Antibody substitutions at the surface of a YdhG-like protein

This site on a YdhG-like domain-containing protein from the Terrabacteria group posed a mixed chemical problem. Basic side chains lay near an aromatic patch and exposed loop backbone, and a binder covering such a surface has to compensate for the water it strips from charged and polar groups.

Target sequence: MATSNIDDYIAAQAESLQPVLQKIRQTIRAAAPDATEKISYGMPTFWQGTNLIHFAAFKNHIGIYPGGRAPAVFADRLKNYKTSKGTIQLPFDQPIDYQLISDIVVWRLAQQTTGGYSA

Starting antibody Fv: VH: QVQLQESGPGLVKPSQTLSLTCTVSAYSVSSRVSWNWIRQHPGKGLEWIGYIWLYGNTYYNPSLKSRVTISRDTSKNQFSLKLSSVTAADTAVYYCAREGDDTQTLSWGQGTTLTVSS VL: DIQMTQSPSSLSASVGDRVTITCRASQNVGNELAWYQQKPGKVPKPLIYSASNLESGVPSRFSGSGSGTDFTLTISSLQPEDVATYFCHQDYFDHETFGAGTKLELK

Here is the predicted structure of the unmutated complex.
């Protein structure tokens, strides 16, 4: 996957996944209108002073990499998902919860402005 | 004050399964933090083994993943490490550690020495 | 998989010296980096969280800086009780990594 931007990344995915990936992208852009897009870790990434959030398509799920301790903070909403301290797996056999993604991005931005992990 | 106490056999023969338990006091093992195992070989650095956290999800060091199981027993407020097919290379001090709520840094138990020898 | 490279592996310094230890992540970890101190015969103790914040009770001569991939721990004026091995630690994704450690000794 020799991609340098999110457009090319999404275009390289299975045709059936492209609308979901575009909607995730648009959801993040709407929540973080000043963030810039890039590829980091081989994944679509939104950057605003630091890597804000990554997302990627895998065989059976969308991977969300929200940064901070978002999975701990949002734990009550994540009971039915496989998670680690820094990852959330959104399986394809369930509707994607775009509001969750938006709420995480908003929380990450607020964390940055209050001096969370950024100096 | 949260306290962590490792317990285990001290000595294990090659090819056996190492089994260690961390007893947690003054804090629930079901809380929203990671519960970690880390080891330190004699005179060497720290090696993260893995953790268990929310809803029983586990994550392991890729170099050890095929031999490692971490589990927890909420009724005893404990979490445990099993490491199979041990060799002398597994001789180390084994620590359990809890992720801090505020700083996300680790609070470490006292450690328990595990020697693999025939 | 994120690798952490610490430099130097060991150093000797005199009381009062400024000591600098570096840690490089193989990929951007934001500020999700901590520093630990392990004195001889003791368990590791956190010093710095989120790259630059002092843990409670840590002397102000310790400071951390950096973000992304390049991080530094500084001791502004070395004291005898600072003899220890220092480890950096990242937990950006689902796996954690320690640096190999820097052994600090008195000259």
């Amino acid at each position: 996957m020799a991609t340098s931007n999110i457009d090319d990344y999404i275009a390289a995915q299975a045709e059936s996944l492209q609308p979901v990936l575009q909607k995730i992208r648009q959801t993040i852009r709407a929540a973080a209108p000043d963030a810039t897009e890039k590829i980091s870790y081989g994944m679509p990434t939104f950057w605003q002073g630091t890597n804000l959030i990554h997302f990627a398509a895998f065989k059976n799920h969308i991977g969300i990499y929200p940064g901070g301790r978002a999975p701990a903070v949002f734990a009550d909403r994540l009971k039915n998902y496989k998670t680690s301290k820094g990852t959330i797996q959104l399986p394809f056999d369930q509707p994607i919860d775009y509001q969750l993604i938006s709420d995480i991005v908003v929380w990450r931005l607020a964390q940055q402005t209050t001096g969370g992990y950024s100096a | 004050q949260v306290q962590l106490q490792e317990s285990g056999p001290g000595l294990v023969k090659p090819s056996q399964t190492l089994s260690l338990t961390c007893t947690v006091s003054a804090y629930s093992v079901s809380s929203r933090v990671s519960w970690n195992w880390i080891r330190q070989h004699p005179g060497k650095g720290l090696e993260w083994i893995g953790y268990i956290w929310l809803y029983g999800n586990t994550y392991y060091n890729p170099s050890l993943k095929s031999r490692v199981t971490i589990s927890r027993d909420t009724s005893k407020n404990q979490f445990s490490l099993k490491l199979s097919s041990v060799t002398a290379a597994d001789t180390a001090v084994y620590y359990c550690a809890r992720e801090g709520d505020d700083t996300q840094t680790l609070s470490w138990g006292q450690g328990t020495t595990l020697t693999v020898s025939s | 998989d994120i690798q952490m490279t610490q430099s130097p592996s060991s150093l000797s310094a005199s009381v009062g010296d400024r000591v600098t230890i570096t840690c490089r992540a193989s990929q951007n970890v934001g500020n999700e980096l901590a520093w630990y101190q392990q004195k001889p015969g003791k368990v590791p103790k956190p010093l710095i969280y989120s790259a630059s914040n002092l843990e409670s009770g840590v002397p102000s001569r310790f400071s951390g800086s950096g973000s992304g991939t390049d991080f530094t721990l500084t001791i502004s004026s070395l004291q005898p009780e600072d003899v220890a091995t220092y480890f950096c630690h990242q937990d950006y994704f689902d796996h954690e990594t320690f640096g190999a450690g820097t052994k600090l000794e008195l000259k």

All structures, contacts and changes in binding here were computed, not measured. Numbering is sequential along each chain. Binder residues carry a VH or VL label, and unlabelled residues belong to the target.

At the start, VH E99, VL D91 and VL E96 formed salt bridges with target K85, and VH E99 also paired with R69. CDR-H2 lay against the stretch from P71 to K85, while VL Y92 and VL F93 in CDR-L3 covered the patch made of Y41, M43, H54 and Y65.

The effect of VL F93N on predicted binding was detrimental. The phenylalanine had rested against Y41, M43, H54 and Y65, whereas asparagine kept no lasting contact. A small polar amide was probably poor cover for this largely hydrophobic surface, and a new hydrogen bond from VL D94 to S84 did not make up the difference. The starting design was kept.

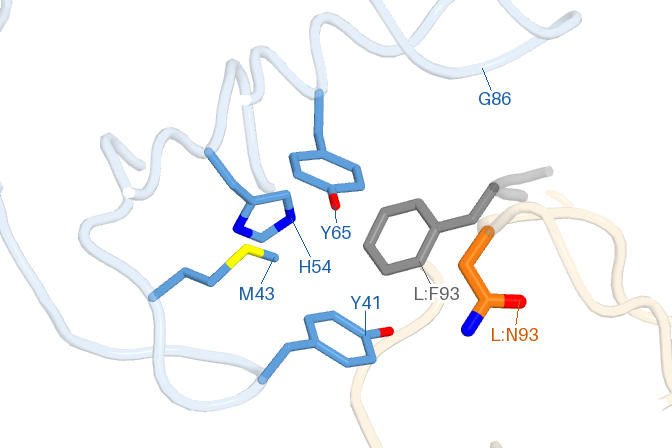
VL F93N beside Y41, M43, H54 and Y65, with the old side chain in gray, the new one in orange and target residues in blue. Dashes in these pictures mark polar contacts in a single prediction; the description keeps to bonds found in a majority of the models.

VL N31S, in CDR-L1, was expected to leave affinity for the target intact. Serine lost the asparagine's contact with Y117, which suggested that this contact contributed little. The substitution was not carried forward.

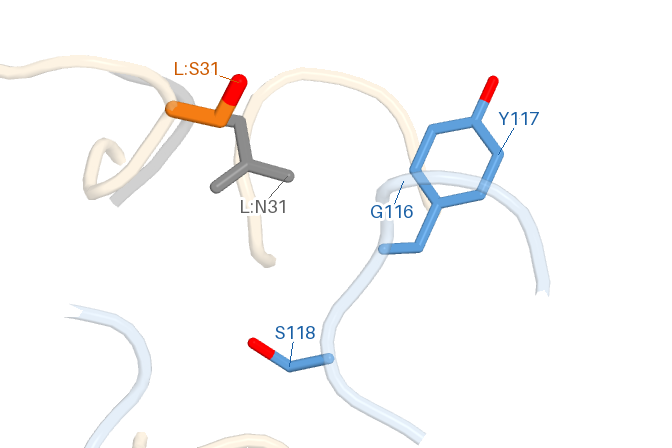
VL N31S near target G116, Y117 and S118.

Relative to the starting design, VH S34D with VH Y55L made the Fv a far poorer predicted binder. The aspartate in CDR-H1 turned a simple contact with K85 into a salt bridge, but the leucine in CDR-H2 lost the tyrosine's hydrogen bond to the A75 backbone and its contact with K79. Losing the tyrosine, or crowding another acid around K85, could each have been responsible. Both substitutions were dropped.

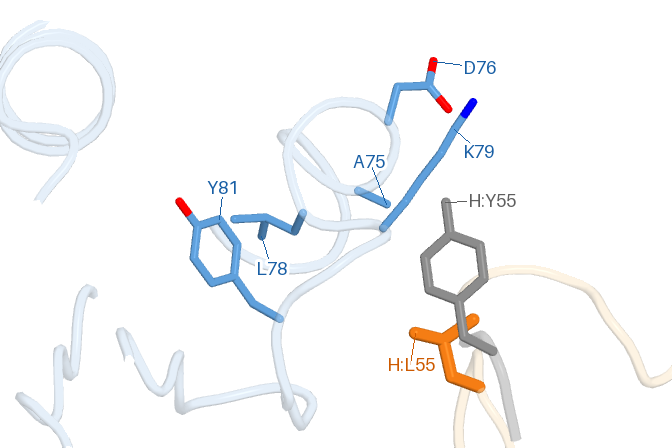
VH Y55L near target A75, D76, L78 and K79.

The effect of VL G30Y with VL E32Y on modelled binding was neutral. VL Y30 reached Y41, N51 and S118, while VL Y32 traded a hydrogen bond to the G68 backbone for contacts with R69, Y117 and S118. Meanwhile, VL I2 and VL Q27 left Y41, and VL Y92 lost its hydrogen bond to H54. Gains and losses may have cancelled, and the pair was not kept.

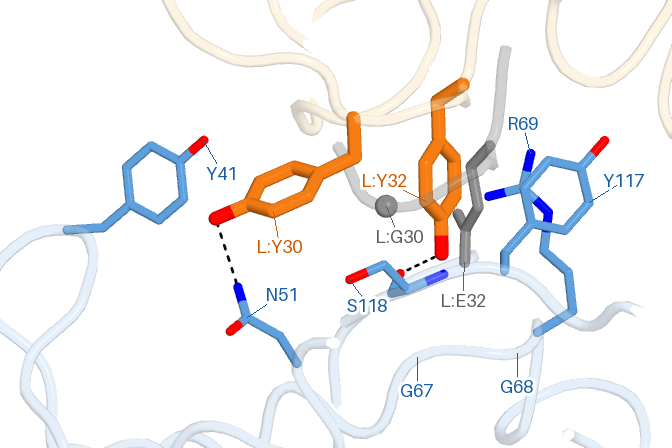
VL G30Y and VL E32Y among target Y41, N51, G68, R69, Y117 and S118.

VL G30N was expected to raise affinity for the target. Glycine had only grazed T50, but asparagine hydrogen-bonded to T50 and the N51 backbone and lay against N51. Its neighbour VL N31 also gained a hydrogen bond to the G116 backbone. A short amide that can both donate and accept hydrogen bonds seemed well suited to this polar loop. This became the best design so far.

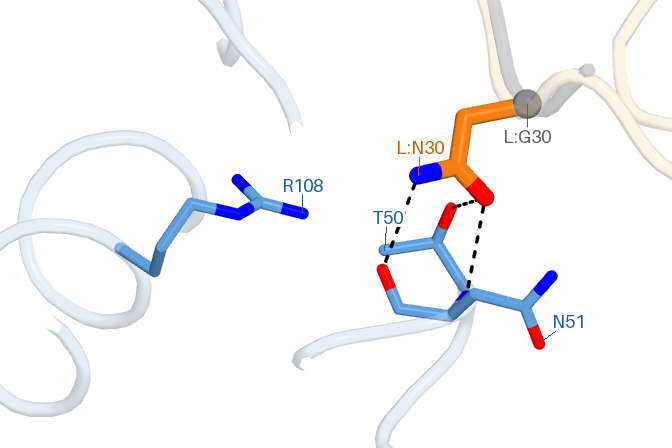
VL G30N beside target T50, N51 and R108.

Relative to the best design so far, VH R32K with VL Y49F gave an equivalent predicted binder. The lysine in CDR-H1 still touched A75 but lost the arginine's salt bridge to D76 and its hydrogen bonds with R69 and A72. Framework position VL 49 had no persistent target contact either way. New contacts from VH L54 and VH Y55 to A75 may have compensated. Neither substitution was retained.

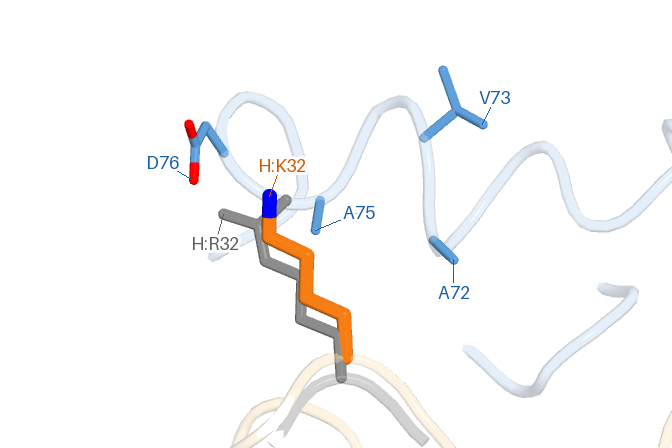
VH R32K beside target A72, A75 and D76.

The effect of VH Y59N with VL D94M on predicted binding was favorable. VH N59 stayed against S84 but released T83, whose backbone VH W53 now hydrogen-bonded. VL M94 lay against Y65, where the aspartate had touched T87. Replacing a charge with a flexible nonpolar chain beside the aromatic patch plausibly helped, although neither substitution was tested alone. Both joined VL G30N in the best design so far.

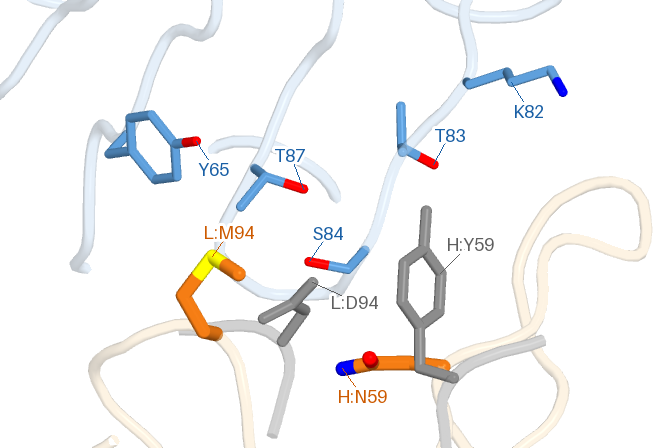
VH Y59N and VL D94M with target Y65, T83, S84 and T87.

VL N30Q with VL Y92D was expected to lower affinity sharply. The longer glutamine kept a hydrogen bond to T50 but lost hold of N51. The aspartate hydrogen-bonded to Y41, giving up the tyrosine's packing there and its hydrogen bond to H54. Either a mismatch in amide length or the missing ring could have been costly, and the variant was discarded.

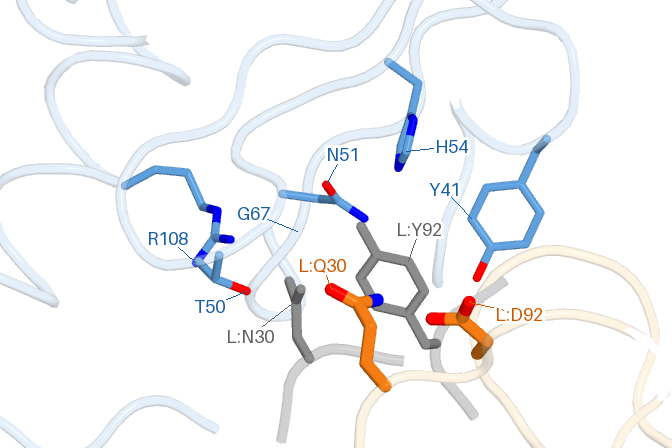
VL N30Q and VL Y92D with target Y41, T50, N51 and H54.

Relative to the best design so far, VH R32K with VL N30I made a much poorer binder in the predictions. The lysine lost the D76 salt bridge, the isoleucine left T50 and N51 for Y41 and M43, and the Fv shifted on the target. Since VH R32K had been tolerated earlier, the isoleucine, whose side chain cannot hydrogen-bond, was the likelier cause. Neither was kept.

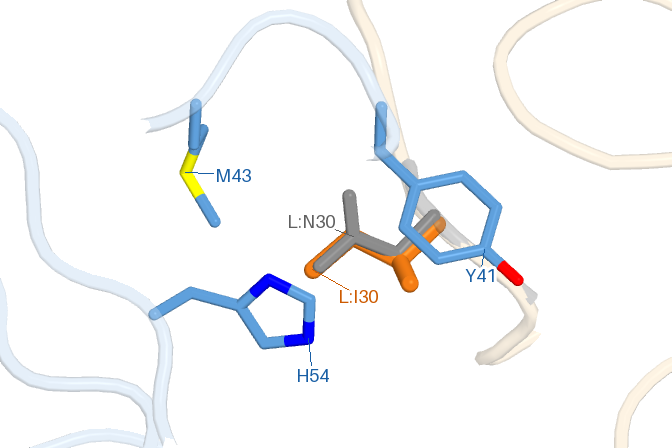
VL N30I near target Y41, M43 and H54, with the earlier binder superimposed on the new pose.

The effect of VL F93I on computed binding was favorable. In this background, phenylalanine had touched Y41, M43 and Y65. Isoleucine met Y41, H54 and Y65, and its backbone hydrogen-bonded to T87. Nearby, VL D91 gained a backbone hydrogen bond to R69, VL Y92 reached G67 and VL M94 reached Y41, although VL N30 lost its hydrogen bond to T50. A smaller side chain that remained hydrophobic may have let CDR-L3 settle more closely. This became the best design so far.

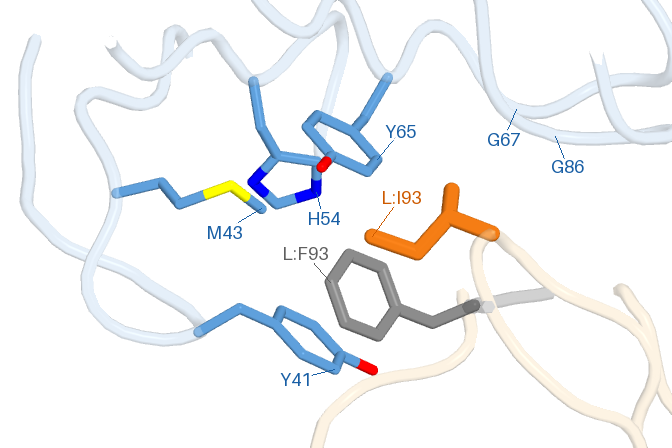
VL F93I beside target Y41, M43, H54 and Y65.

VL I93L was expected to leave affinity essentially unchanged. Leucine also covered Y41, H54 and Y65, with its backbone hydrogen bond going to G86 in place of T87. The patch apparently accepted either branching pattern, and isoleucine stayed.

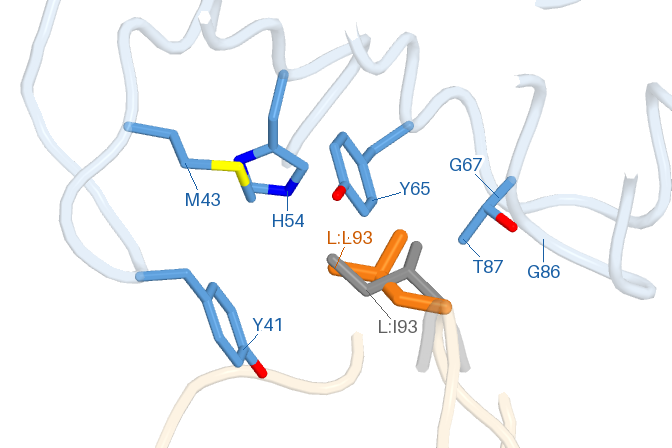
VL I93L with target Y41, H54, Y65, G86 and T87.

Relative to the best design so far, VL N31D with VL Y92T produced a far weaker predicted binder. The aspartate lost contact with Y117. The threonine only brushed Y41 and G86, where tyrosine had lain against Y41 and G67 and hydrogen-bonded to H54. The earlier tolerance of VL N31S pointed toward the missing tyrosine, though a new charge at VL 31 could also have hurt. The pair was dropped.

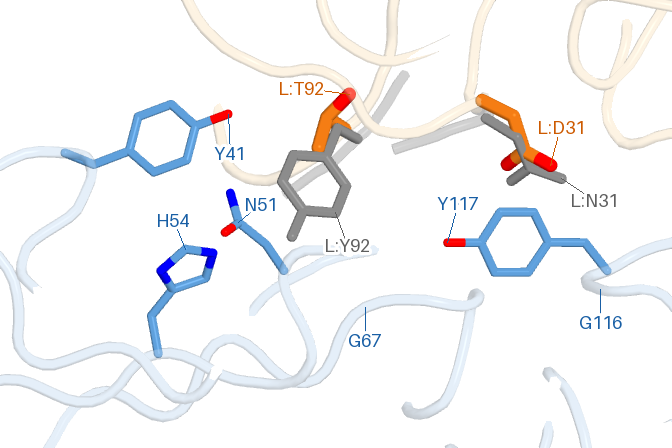
VL Y92T and VL N31D with target Y41, H54, G67 and Y117.

The effect of VH E99W with VL N31I on predicted binding was strongly detrimental. The tryptophan in CDR-H3 still touched R69 and K85 but could not replace the glutamate's salt bridges. The isoleucine lost Y117, and VH Y55 lost its packing against A75 and L78. Putting a bulky neutral ring beside basic residues was a plausible cause, though it was not isolated. The variant was set aside.

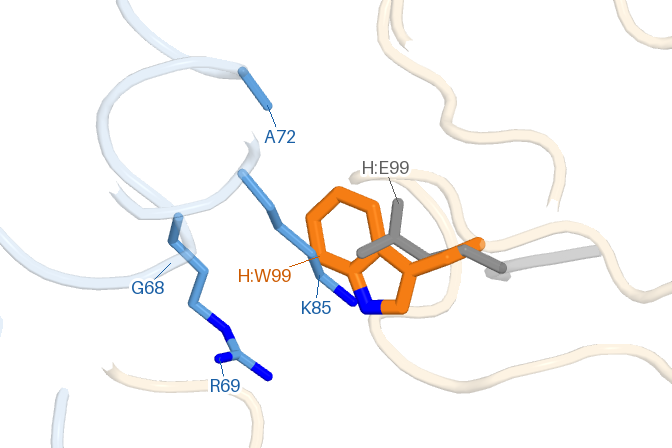
VH E99W beside target G68, R69, A72 and K85.

VH R32K with VL S50G was expected to leave affinity intact. Lysine again gave up the D76 salt bridge and only skimmed A72 and A75, while VH Q104 gained a contact with Y117. VL 50, in CDR-L2, had no stable contact before or after. The D76 salt bridge thus appeared dispensable, but neither substitution was adopted.

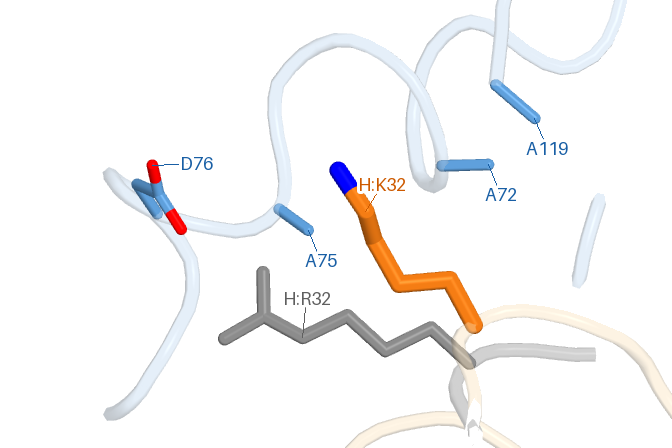
VH R32K near target A72, A75, D76 and A119.

Relative to the best design so far, VH E99Y with VL Y92F made the Fv a poorer modelled binder. VH Y99 hydrogen-bonded to R69 and touched K85, without the former salt bridges. VL F92 preserved the ring contacts and touched H54, but lacked the hydroxyl to hydrogen-bond with it. Packing alone seemed unable to replace these polar interactions, although their shares could not be separated. Both substitutions were rejected.

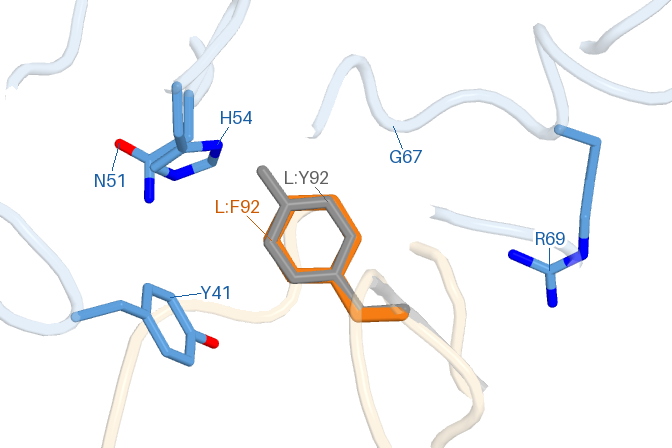
VL Y92F with target Y41, N51, H54, G67 and R69.

The effect of VL N30S with VL Y92R on computed binding was severely detrimental. Serine lost N51 and scarcely reached T50. Arginine hydrogen-bonded to Y41 but lost the tyrosine's contacts with H54 and G67, and VL E32 let go of the G68 backbone. As with the earlier pair at these positions, either substitution could have done the damage, and neither was kept.

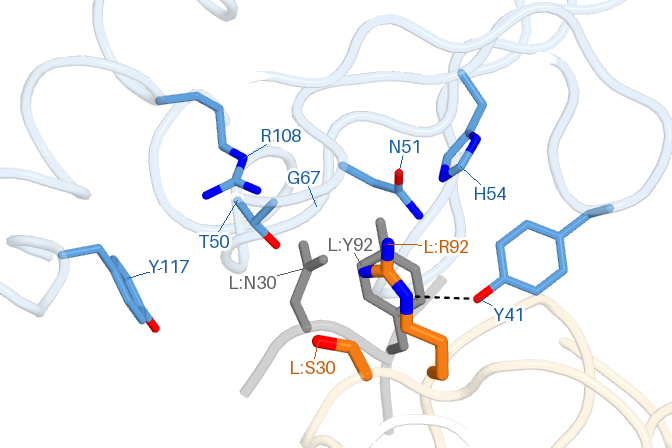
VL Y92R and VL N30S with target Y41, T50, N51, H54 and G67.

VL E96K, in CDR-L3, was expected to lower affinity greatly. The glutamate had formed a salt bridge with K85. The variant could not be placed reliably on the target, so its contacts were unknown, but repulsion between the new lysine and K85 was a reasonable inference. The glutamate stayed.

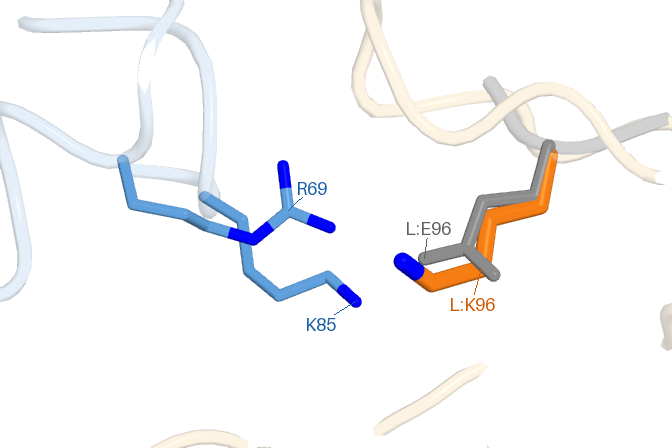
VL E96K near target R69 and K85, with the variant superimposed on the earlier design's pose.

The best design overall carried VH Y59N, VL G30N, VL F93I and VL D94M. It was predicted to bind far better than the starting Fv, and its interface was modelled with confidence.

Final sequence: VH: QVQLQESGPGLVKPSQTLSLTCTVSAYSVSSRVSWNWIRQHPGKGLEWIGYIWLYGNTNYNPSLKSRVTISRDTSKNQFSLKLSSVTAADTAVYYCAREGDDTQTLSWGQGTTLTVSS VL: DIQMTQSPSSLSASVGDRVTITCRASQNVNNELAWYQQKPGKVPKPLIYSASNLESGVPSRFSGSGSGTDFTLTISSLQPEDVATYFCHQDYIMHETFGAGTKLELK

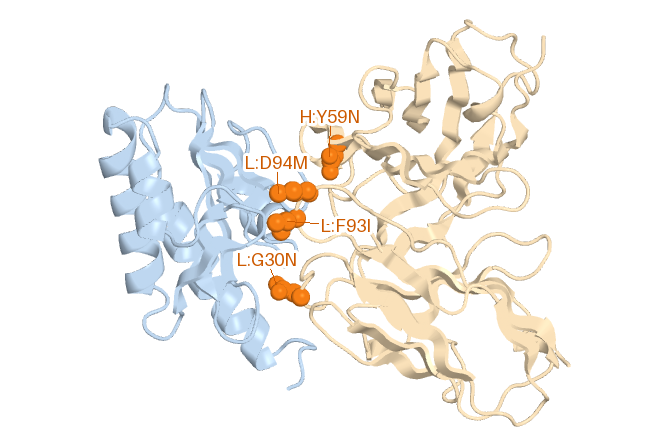
The final complex, with the target in pale blue, the binder in pale orange and the side chains that differ from the start as orange spheres.

For this target, the predictions favored acidic side chains around K85 and R69, supplied by VH E99, VL E32, VL D91 and VL E96. On the aromatic patch they favored an aliphatic residue at VL 93, either isoleucine or leucine, next to a tyrosine at VL 92 that offered both a ring for Y41 and a hydroxyl for H54. Asparagine at VL 30 suited the T50 and N51 loop, and VL M94 with VH N59 was favored as a pair. VH W53 and VH Y55 covered the stretch leading to K85, though the tryptophan was never varied. VH 32 and VL 31 tolerated conservative changes.

The predictions argued most directly against a positive charge at VL 96 and a small polar residue at VL 93. Every variant that replaced VL Y92, VL N30, VH E99 or VH Y55 also had weaker predicted binding, but each carried a second substitution, so the case for preserving those residues was less direct.